# Design review: a nanobody against an actinomycete carrier domain

## The starting design

The target is a carrier domain-containing protein from Actinomycetes, possibly just one domain of it, and the binder is a 126-residue nanobody (VHH).

Target sequence: MEDITVVVAELLEQLASARDVAPDAEPSQIIVSSLDQMRFLVGLEERLDVMLDIGDVLPFDLSGRDALVASVRELLAESGVLS

Starting nanobody: QVQLQESGGGLVQAGGSLRLSCAASGGIWPNNAEAWFRQAPGKAREFAAGILVDDGRTDYEDSVKGRFTISRDNAKNTMYLQMNSLKPEDTAVYYCAALVLKPVGNPRRRLWILYWGKGTQVTVSS

In silico complex, binder last:
């Protein structure tokens, strides 16, 4: 399993680049619309090679990078990926 | 229950055009995002184009910008992808997707749910 913190950071960097936003911006400045959330979620599934049951988890906690990573870890645990 | 059905795929020569449709049923509404993703053989699924249902803002992957146009007919609850100047590297299965905010369980709880169509094959010959 890839390091979740690294995967999240790389996805945020890709989305920030696509929006011409600083790569160190807070998640709430990068993931703004529901379209951004969709792109982030699908990116997680592709990087981790999993299918996630997202119905119980969204929205992700965008208040900071550590909070976002914790949200992602919770989703993966609930989906059985990290159990 | 939301269902998405793609149509309009097919075989086309390089430089040609196709228009894909994604008809939605079962409650896609203003706060939702809709998008086309594509998956070429042996590759990860990648974002191609997306649209916000309520305000019509769009986003495109760099490799399709200027050639593809996403639009939506809200009366028909149908999303379109106009693909022009097609290249062999555009060959892929194209999936429509919708991220929908729905009430689940207790009527006051709302969760985001991601729905996918079954995909439509686009093949661009040289």
């Amino acid at each position: 399993m890839e390091d979740i913190t690294v995967v999240v950071a790389e996805l945020l960097e890709q989305l920030a680049s696509a929006r011409d936003v600083a790569p160190d911006a807070e998640p709430s400045q990068i993931i703004v619309s529901s379209l951004d959330q969709m792109r982030f979620l699908v990116g997680l599934e592709e990087r981790l090679d999993v299918m996630l049951d997202i119905g119980d988890v969204l929205p992700f906690d965008l208040s900071g990078r550590d909070a976002l990573v914790a949200s992602v870890r919770e989703l993966l645990a609930e989906s059985g990926v990290l159990s | 229950q939301v269902q998405l059905q793609e149509s309009g795929g097919g075989l086309v020569q390089a430089g040609g055009s196709l228009r894909l449709s994604c008809a939605a049923s079962g409650g896609i509404w203003p706060n939702n995002a809709e998008a086309w993703f594509r998956q070429a053989p042996g590759k990860a699924r990648e974002f191609a184009a997306g649209i916000l249902v309520d305000d019509g803002r769009t986003d495109y992957e760099d490799s399709v910008k200027g050639r593809f146009t996403i639009s939506r007919d809200n009366a028909k609850n149908t999303m379109y992808l106009q693909m022009n100047s097609l290249k062999p590297e555009d060959t892929a299965v194209y999936y429509c997707a919708a991220l929908v905010l729905k009430p689940v369980g207790n009527p006051r709880r709302r969760l985001w749910i991601l729905y996918w169509g079954k995909g439509t094959q686009v093949t661009v010959s040289s």

Numbering runs sequentially along each chain and follows no antibody scheme. All structures and binding changes here come from computation, with nothing measured in the lab.

The nanobody lies along the target helix that runs from S34 to E46. Binder A33 and L52 cover the start of that helix, while binder A35, F37, A97, L99 and L114 gather around target M38. Binder D59 and E61 pair with target R39, and framework residues reach target V42 and E46. In CDR3, L111 and W112 meet the target loop around D56 to P59.

Each round applies its replacements to the parent sequence, meaning the best design up to that point.

## CDR3 and the face of the helix

Round 1 makes the replacements N32L and L111M. Binder N32 only grazes target S34, and L111 rests on target D56. Predicted binding is about equal to that of the parent sequence, which stays. L32 remains peripheral, and M111 just brushes target I54 and G55, so neither seems to bury much new surface.

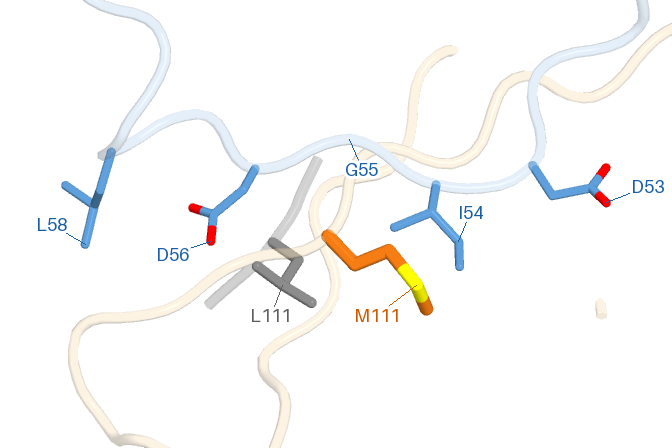
L111M beside target I54, G55 and D56, with the old side chain gray, the new one orange and target residues blue. In every panel, a dashed line is a polar contact in that particular model; only those that persist from model to model count as bonds in the text.

Round 2 combines A35G, D59E, L99V and L111F. Binder A35 touches target M38, D59 pairs with target R39, L99 lies against target Q37 and M38, and L111 meets target D56. The variant is dropped, as it is predicted to bind far worse. No reliable pose emerges. Trimming two side chains around target M38 may leave it poorly covered, but no single replacement can be blamed.

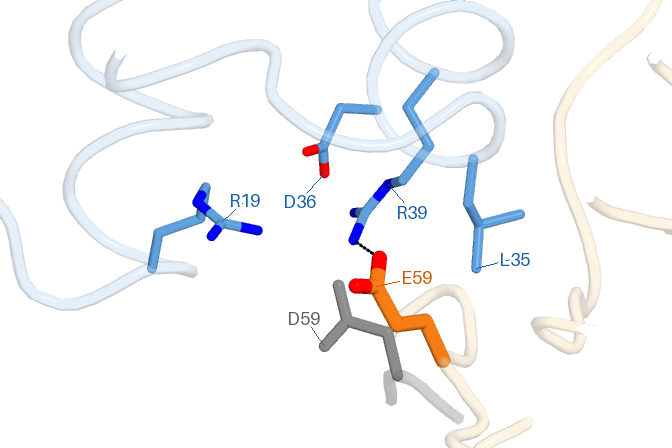
D59E with target R19, L35, D36 and R39.

Round 3 tries G50W, L99Q, W112F and L114F. Binder G50 grazes target L35, L99 covers target Q37 and M38, W112 touches target S34 and P59, and L114 sits on target M38 and L41. Introduced together, they give a severely compromised predicted affinity. The pose is uncertain, so crowding from a tryptophan in place of glycine is only one possible cause.

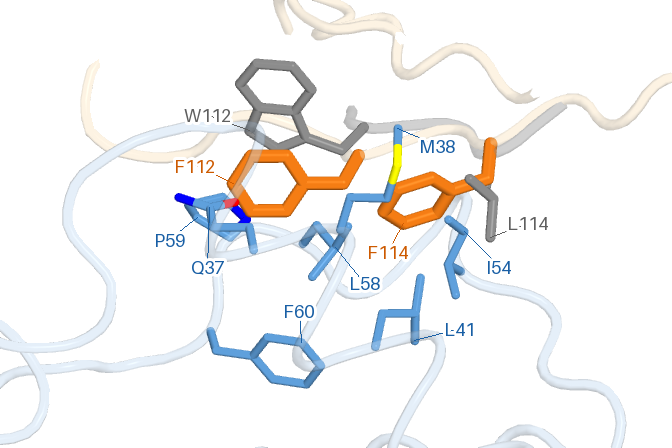
W112F and L114F, laid onto the parent's pose, near target M38, L41, L58 and P59.

Round 4 pairs D55S with W112Y. Binder D55 has no lasting contact, while W112 lies against target S34 and P59. Applied to the parent sequence, the pair is predicted to be roughly neutral and is not kept. Y112 hydrogen-bonds to target Q37 and reaches target I54, V57 and P59, but binder A35, A97 and L99 lose contacts on the helix. The gains and losses may cancel.

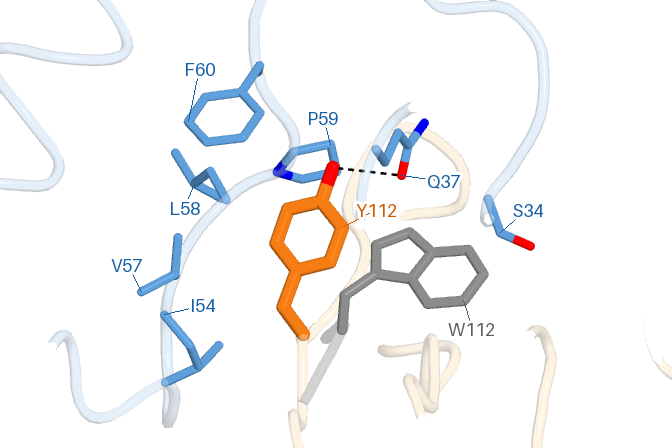
W112Y among target Q37, I54, V57 and P59.

Round 5 brings together N32L, L52D, L99W and W112Y. Binder N32 skims target S34, L52 covers target S33 and L35, L99 meets target Q37 and M38, and W112 touches target S34 and P59. Predicted binding is better than that of the parent sequence, and all four carry forward.

D52 hydrogen-bonds to target S33 and to the backbone of target S34 and L35. A carboxylate suits this spot, since the first turn of a helix has unpaired backbone NH groups. W99 spans target S34, M38, L41 and L58, bridging helix and loop. Y112 lies along target I54 to L58 and makes a backbone hydrogen bond with target G55. L32 stays marginal, and binder R57 gains a salt bridge to target D36. Because N32L and W112Y each appeared in a neutral round, D52 and W99 are plausible contributors, though neither is isolated.

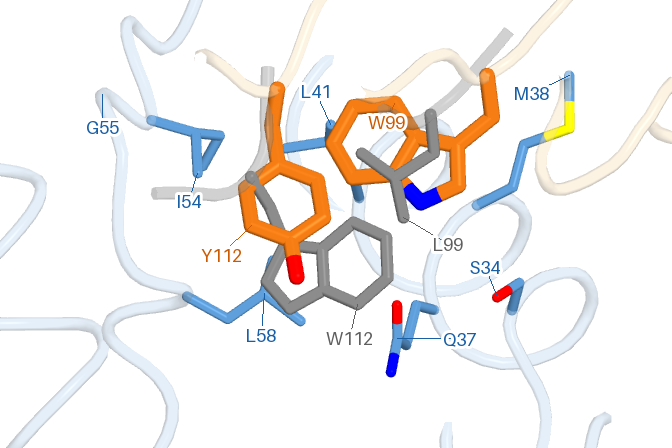
W112Y and L99W with target S34, M38, L41, I54, G55 and L58.

## CDR1, CDR2 and the start of the helix

Round 6 tests D59N and L114E. Binder D59 touches target L35 and pairs with target R39, though it is also near the like-charged target D36. L114 now rests on target M38 and V42. The variant is expected to bind worse and is set aside. N59 keeps a hydrogen bond to target R39 without the charge pairing, and E114 sits close to target E45. Both the lost salt bridge and the new repulsion could matter.

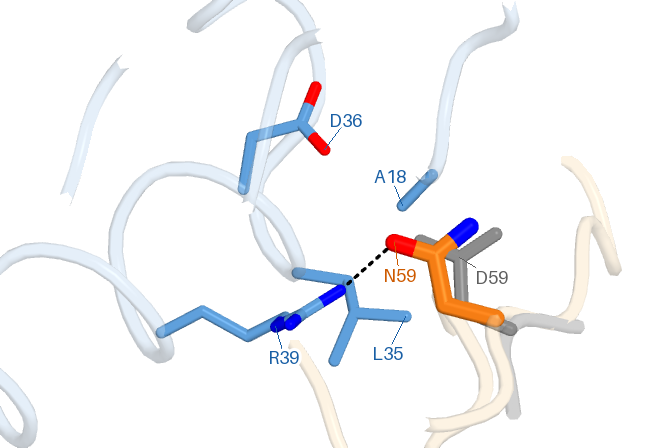
D59N near target L35, D36 and R39.

Round 7 introduces P30I and I51Y. Binder P30 has no steady contact, and I51 only skirts target L35. With both in the binder, predicted affinity is improved, and this becomes the parent sequence. Neither new residue gains a contact itself. Instead, binder D54 hydrogen-bonds to target S34, W99 hydrogen-bonds to target Q37, and R109 pairs with target D56. The effect is probably indirect, perhaps through loop shape.

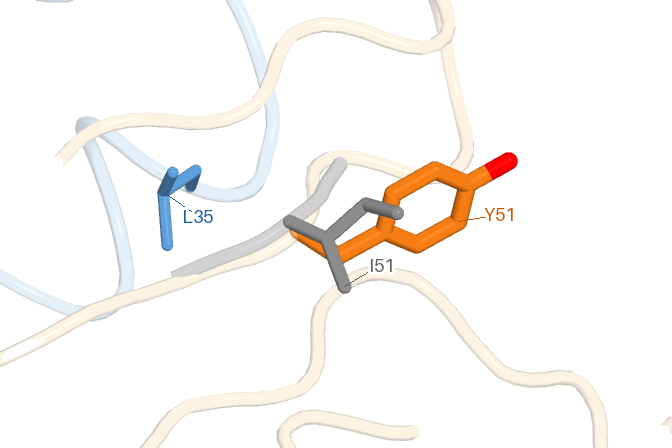
I51Y beside target L35.

Round 8 applies N31I, Y51I, R57S and W99F. Binder N31 is off the interface and Y51 grazes target L35. R57 lies against target R19 and pairs with target D36, while W99 bridges helix and loop and hydrogen-bonds to target Q37. The set strongly disfavors predicted binding, so the parent stays. S57 loses its hold on the target, and F99 no longer reaches target L58 and lacks the indole NH for hydrogen bonding. Binder D52 also lets go of target S33. These losses probably add up.

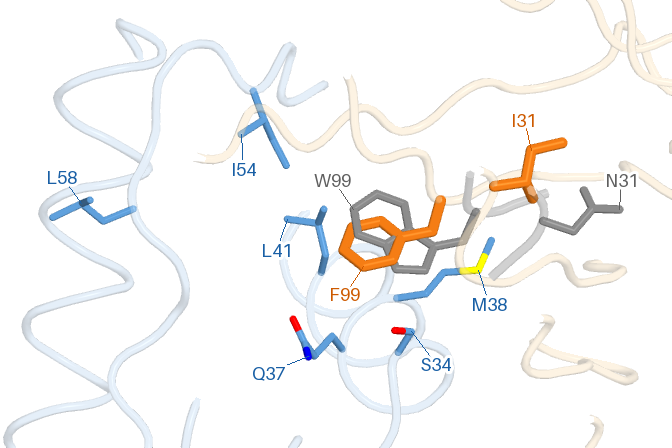
W99F and N31I, with target S34, Q37, M38, L41 and L58.

Round 9 makes E34M, D54A, D55S and W99F. Binder E34 skims target L35 and M38, D54 hydrogen-bonds to target S34, and D55 now pairs with target R19. W99 stretches from target S34 to L58. Predicted binding falls below that of the parent sequence. M34 stays marginal, A54 and S55 lose contact, and F99 keeps only target S34 and M38. D55S was part of a neutral pair in round 4, but there was then no salt bridge to lose, so its cost may depend on the surrounding sequence.

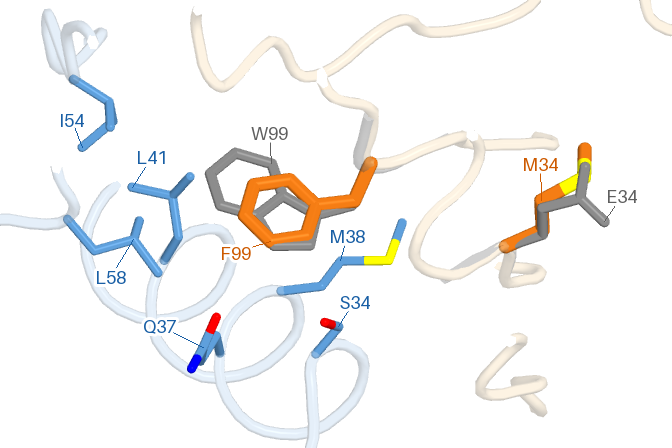
W99F and E34M, with target S34, Q37, M38, L41 and L58.

Round 10 combines E34M, Y51I, D55T and L114H. Binder E34 and Y51 lightly touch target L35, D55 pairs with target R19, and L114 covers target M38, L41 and V42. This variant is rejected, with much weaker binding predicted. H114 hydrogen-bonds to target E45 but leaves target M38 and V42. T55 makes no lasting contact, and binder R57 loses target D36. The new polar bond apparently cannot offset the combined losses.

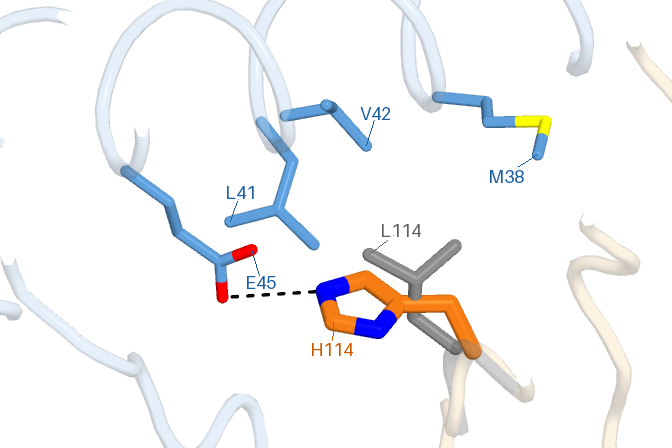
L114H with target M38, L41, V42 and E45.

## The helix, the acidic loop and the rim

Round 11 pairs L111E with L114I. Binder L111 rests on target G55 and D56, and L114 on target M38, L41 and V42. The pair gives a compromised predicted affinity and is not kept. E111 brings a negative charge near target D53, and I114 retains only target L41. Repulsion is one likely cost, and isoleucine's earlier branching may also fit the helix less well.

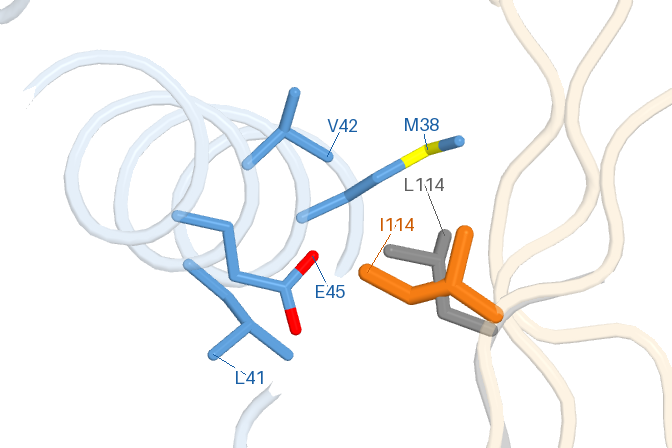
L114I with target M38, L41, V42 and E45.

Round 12 tries L32F and D55N. Binder L32 grazes target S34, and D55 forms a salt bridge with target R19. Applied to the parent sequence, they markedly disfavor modelled binding. F32 settles against target S34, but N55 loses target R19, and binder R57 loses both target R19 and D36. D55 may help R57 tolerate the nearby target arginine, though the bulkier F32 could also shift the loops.

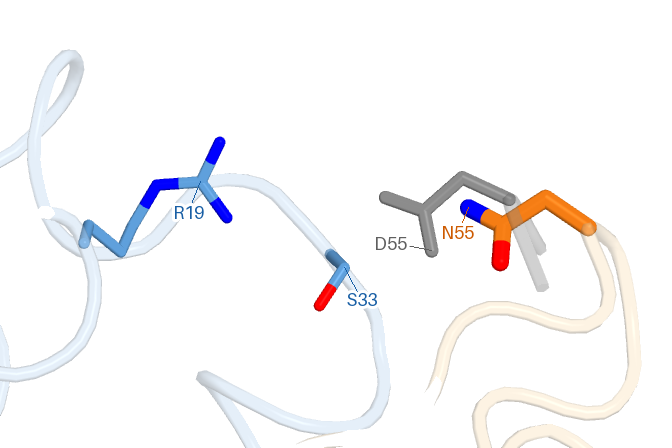
D55N near target R19 and S33.

Round 13 introduces L32Y, E34Y, D59L and L111P. Binder L32 and E34 sit lightly on the start of the helix, D59 pairs with target R39, and L111 lies on target G55 and D56. Predicted binding is far below that of the parent sequence. Neither tyrosine gains a firm contact, L59 keeps target L35 but cannot pair with target R39, and P111 hardly meets the loop. Binder D52 gains a salt bridge to target R19 while losing the backbone of target S34. Weaker anchoring at several sites is a reasonable explanation.

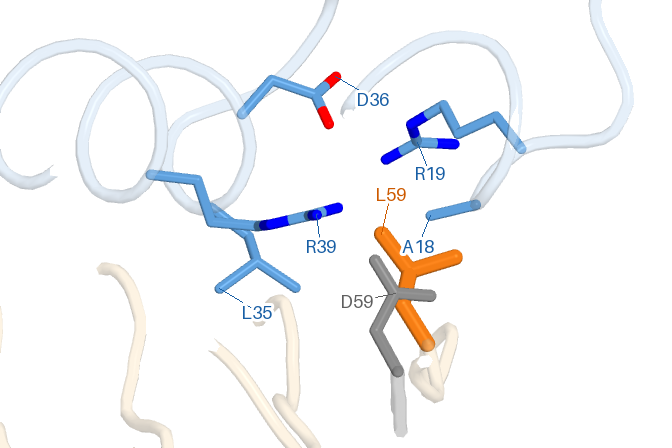
D59L with target R19, L35, D36 and R39.

Round 14 tests A35E, R110L, Y112L and L114F. Binder A35 and L114 both touch target M38, R110 skims target G55 and D56, and Y112 runs along target I54 to L58. The variant is dropped, being predicted to bind far worse. Without a trustworthy pose the cause is unclear, although a charged side chain beside target M38 would be costly to bury.

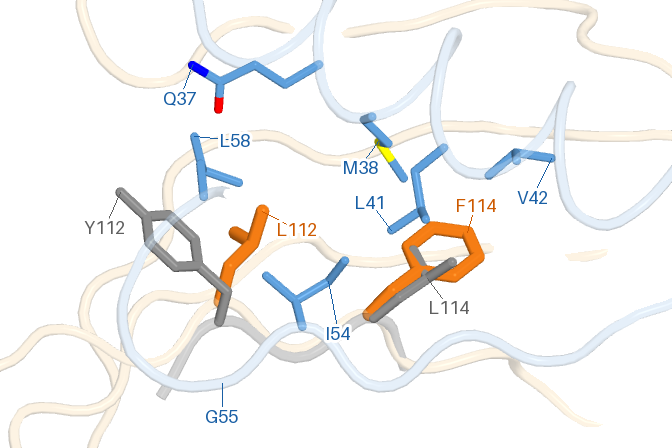
Y112L and L114F, laid onto the parent's pose, near target M38, L41, I54 and L58.

Round 15 makes L32I, G50S, D52W and L114W. Binder L32 and G50 graze target S34 and L35 respectively, D52 caps the helix, and L114 covers target M38, L41 and V42. Together they sharply reduce predicted affinity, and no dependable pose results. Tryptophan cannot accept the hydrogen bonds that D52 does, and the two large rings may not fit, but these remain inferences.

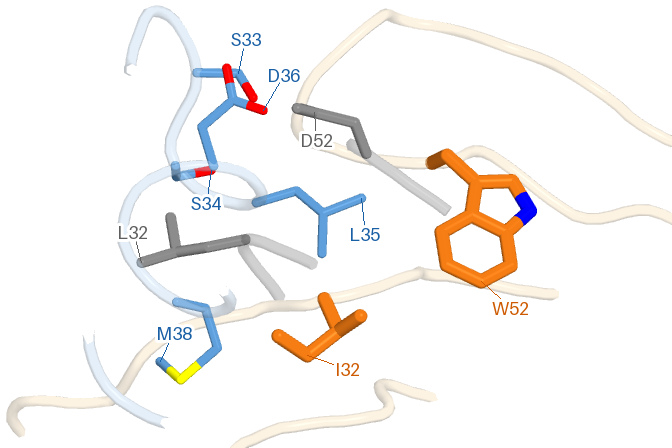
D52W and L32I with target S33, S34, L35 and D36.

Round 16 pairs L32I with L111I. Binder L32 just touches target S34, and L111 rests on target G55 and D56. These replacements disfavor predicted binding, so the parent stays. I32 lies against target S34 and I111 keeps the same partners, while binder W99 loses its hydrogen bond to target Q37. Beyond that small shift, the contacts do not explain the decline.

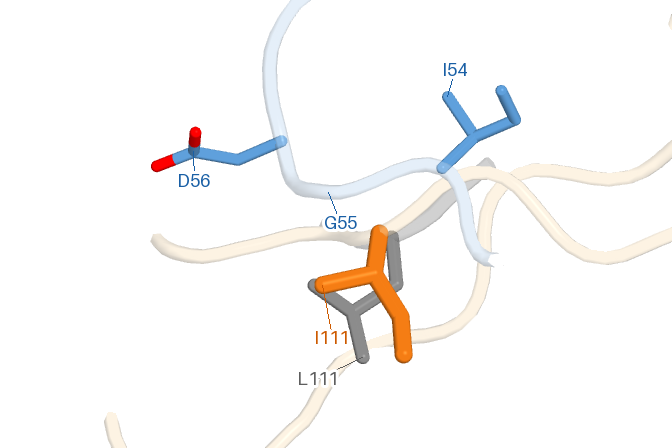
L111I beside target I54, G55 and D56.

Round 17 combines D54E, W99R, Y112H and L114F. Binder D54 holds target S33 and S34, W99 bridges helix and loop, Y112 follows the loop, and L114 covers target M38, L41 and V42. Predicted binding is much poorer than that of the parent sequence. E54 only grazes target S34, R99 keeps just target Q37, H112 keeps just target V57, and F114 loses target V42. Much of the hydrophobic core is gone, which probably contributes.

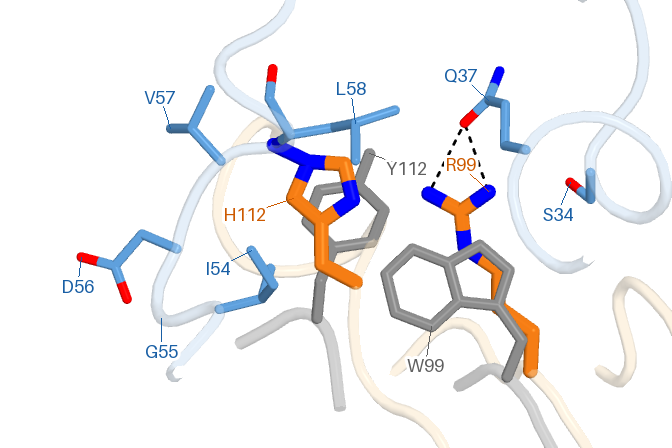
W99R and Y112H with target Q37, I54, V57 and L58.

## What the target wants

The best design is the round 7 sequence, carrying P30I, N32L, I51Y, L52D, L99W and W112Y. It is predicted to bind far better than the starting nanobody, with a confidently modelled interface.

Final nanobody: QVQLQESGGGLVQAGGSLRLSCAASGGIWINLAEAWFRQAPGKAREFAAGYDVDDGRTDYEDSVKGRFTISRDNAKNTMYLQMNSLKPEDTAVYYCAAWVLKPVGNPRRRLYILYWGKGTQVTVSS

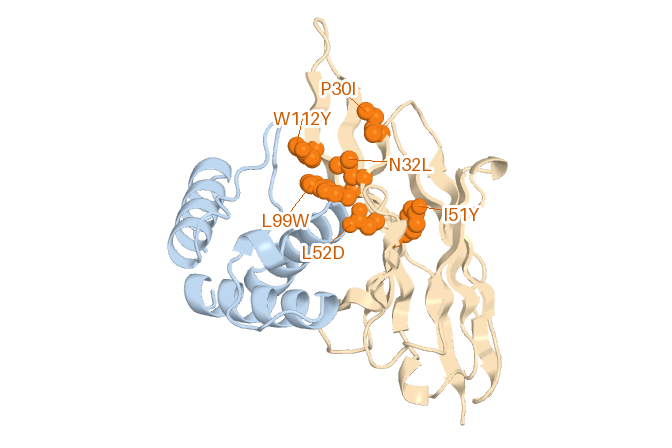
The final complex, with the target pale blue, the binder pale orange and the side chains that differ from the start as orange spheres.

Every round changes several residues at once, so preferences at single positions are inferred. The predictions favor a hydrophobic cover for target M38, L41, V42 and L58, built from tryptophan at binder 99 and leucine at 114, with a small alanine at 35. Along the target loop they favor tyrosine at binder 112, an uncharged leucine at 111, and R109 to pair with target D56.

At the start of the helix, they favor short acidic side chains at binder 52 and 54, accepting hydrogen bonds from target S33 to L35. Around these, binder D55, R57 and D59 complement target R19, D36 and R39 respectively. Binder I30 and Y51 are worth keeping together despite making little direct contact.

The predictions argue against removing those charges, replacing W99 with a smaller ring or a charged residue, and putting acids at binder 111 or 114, near target D53 and E45. Every variant that replaces L114 is predicted to bind worse, even when the new residue is another hydrophobic one, so this patch appears to need the right shape as well as a nonpolar side chain.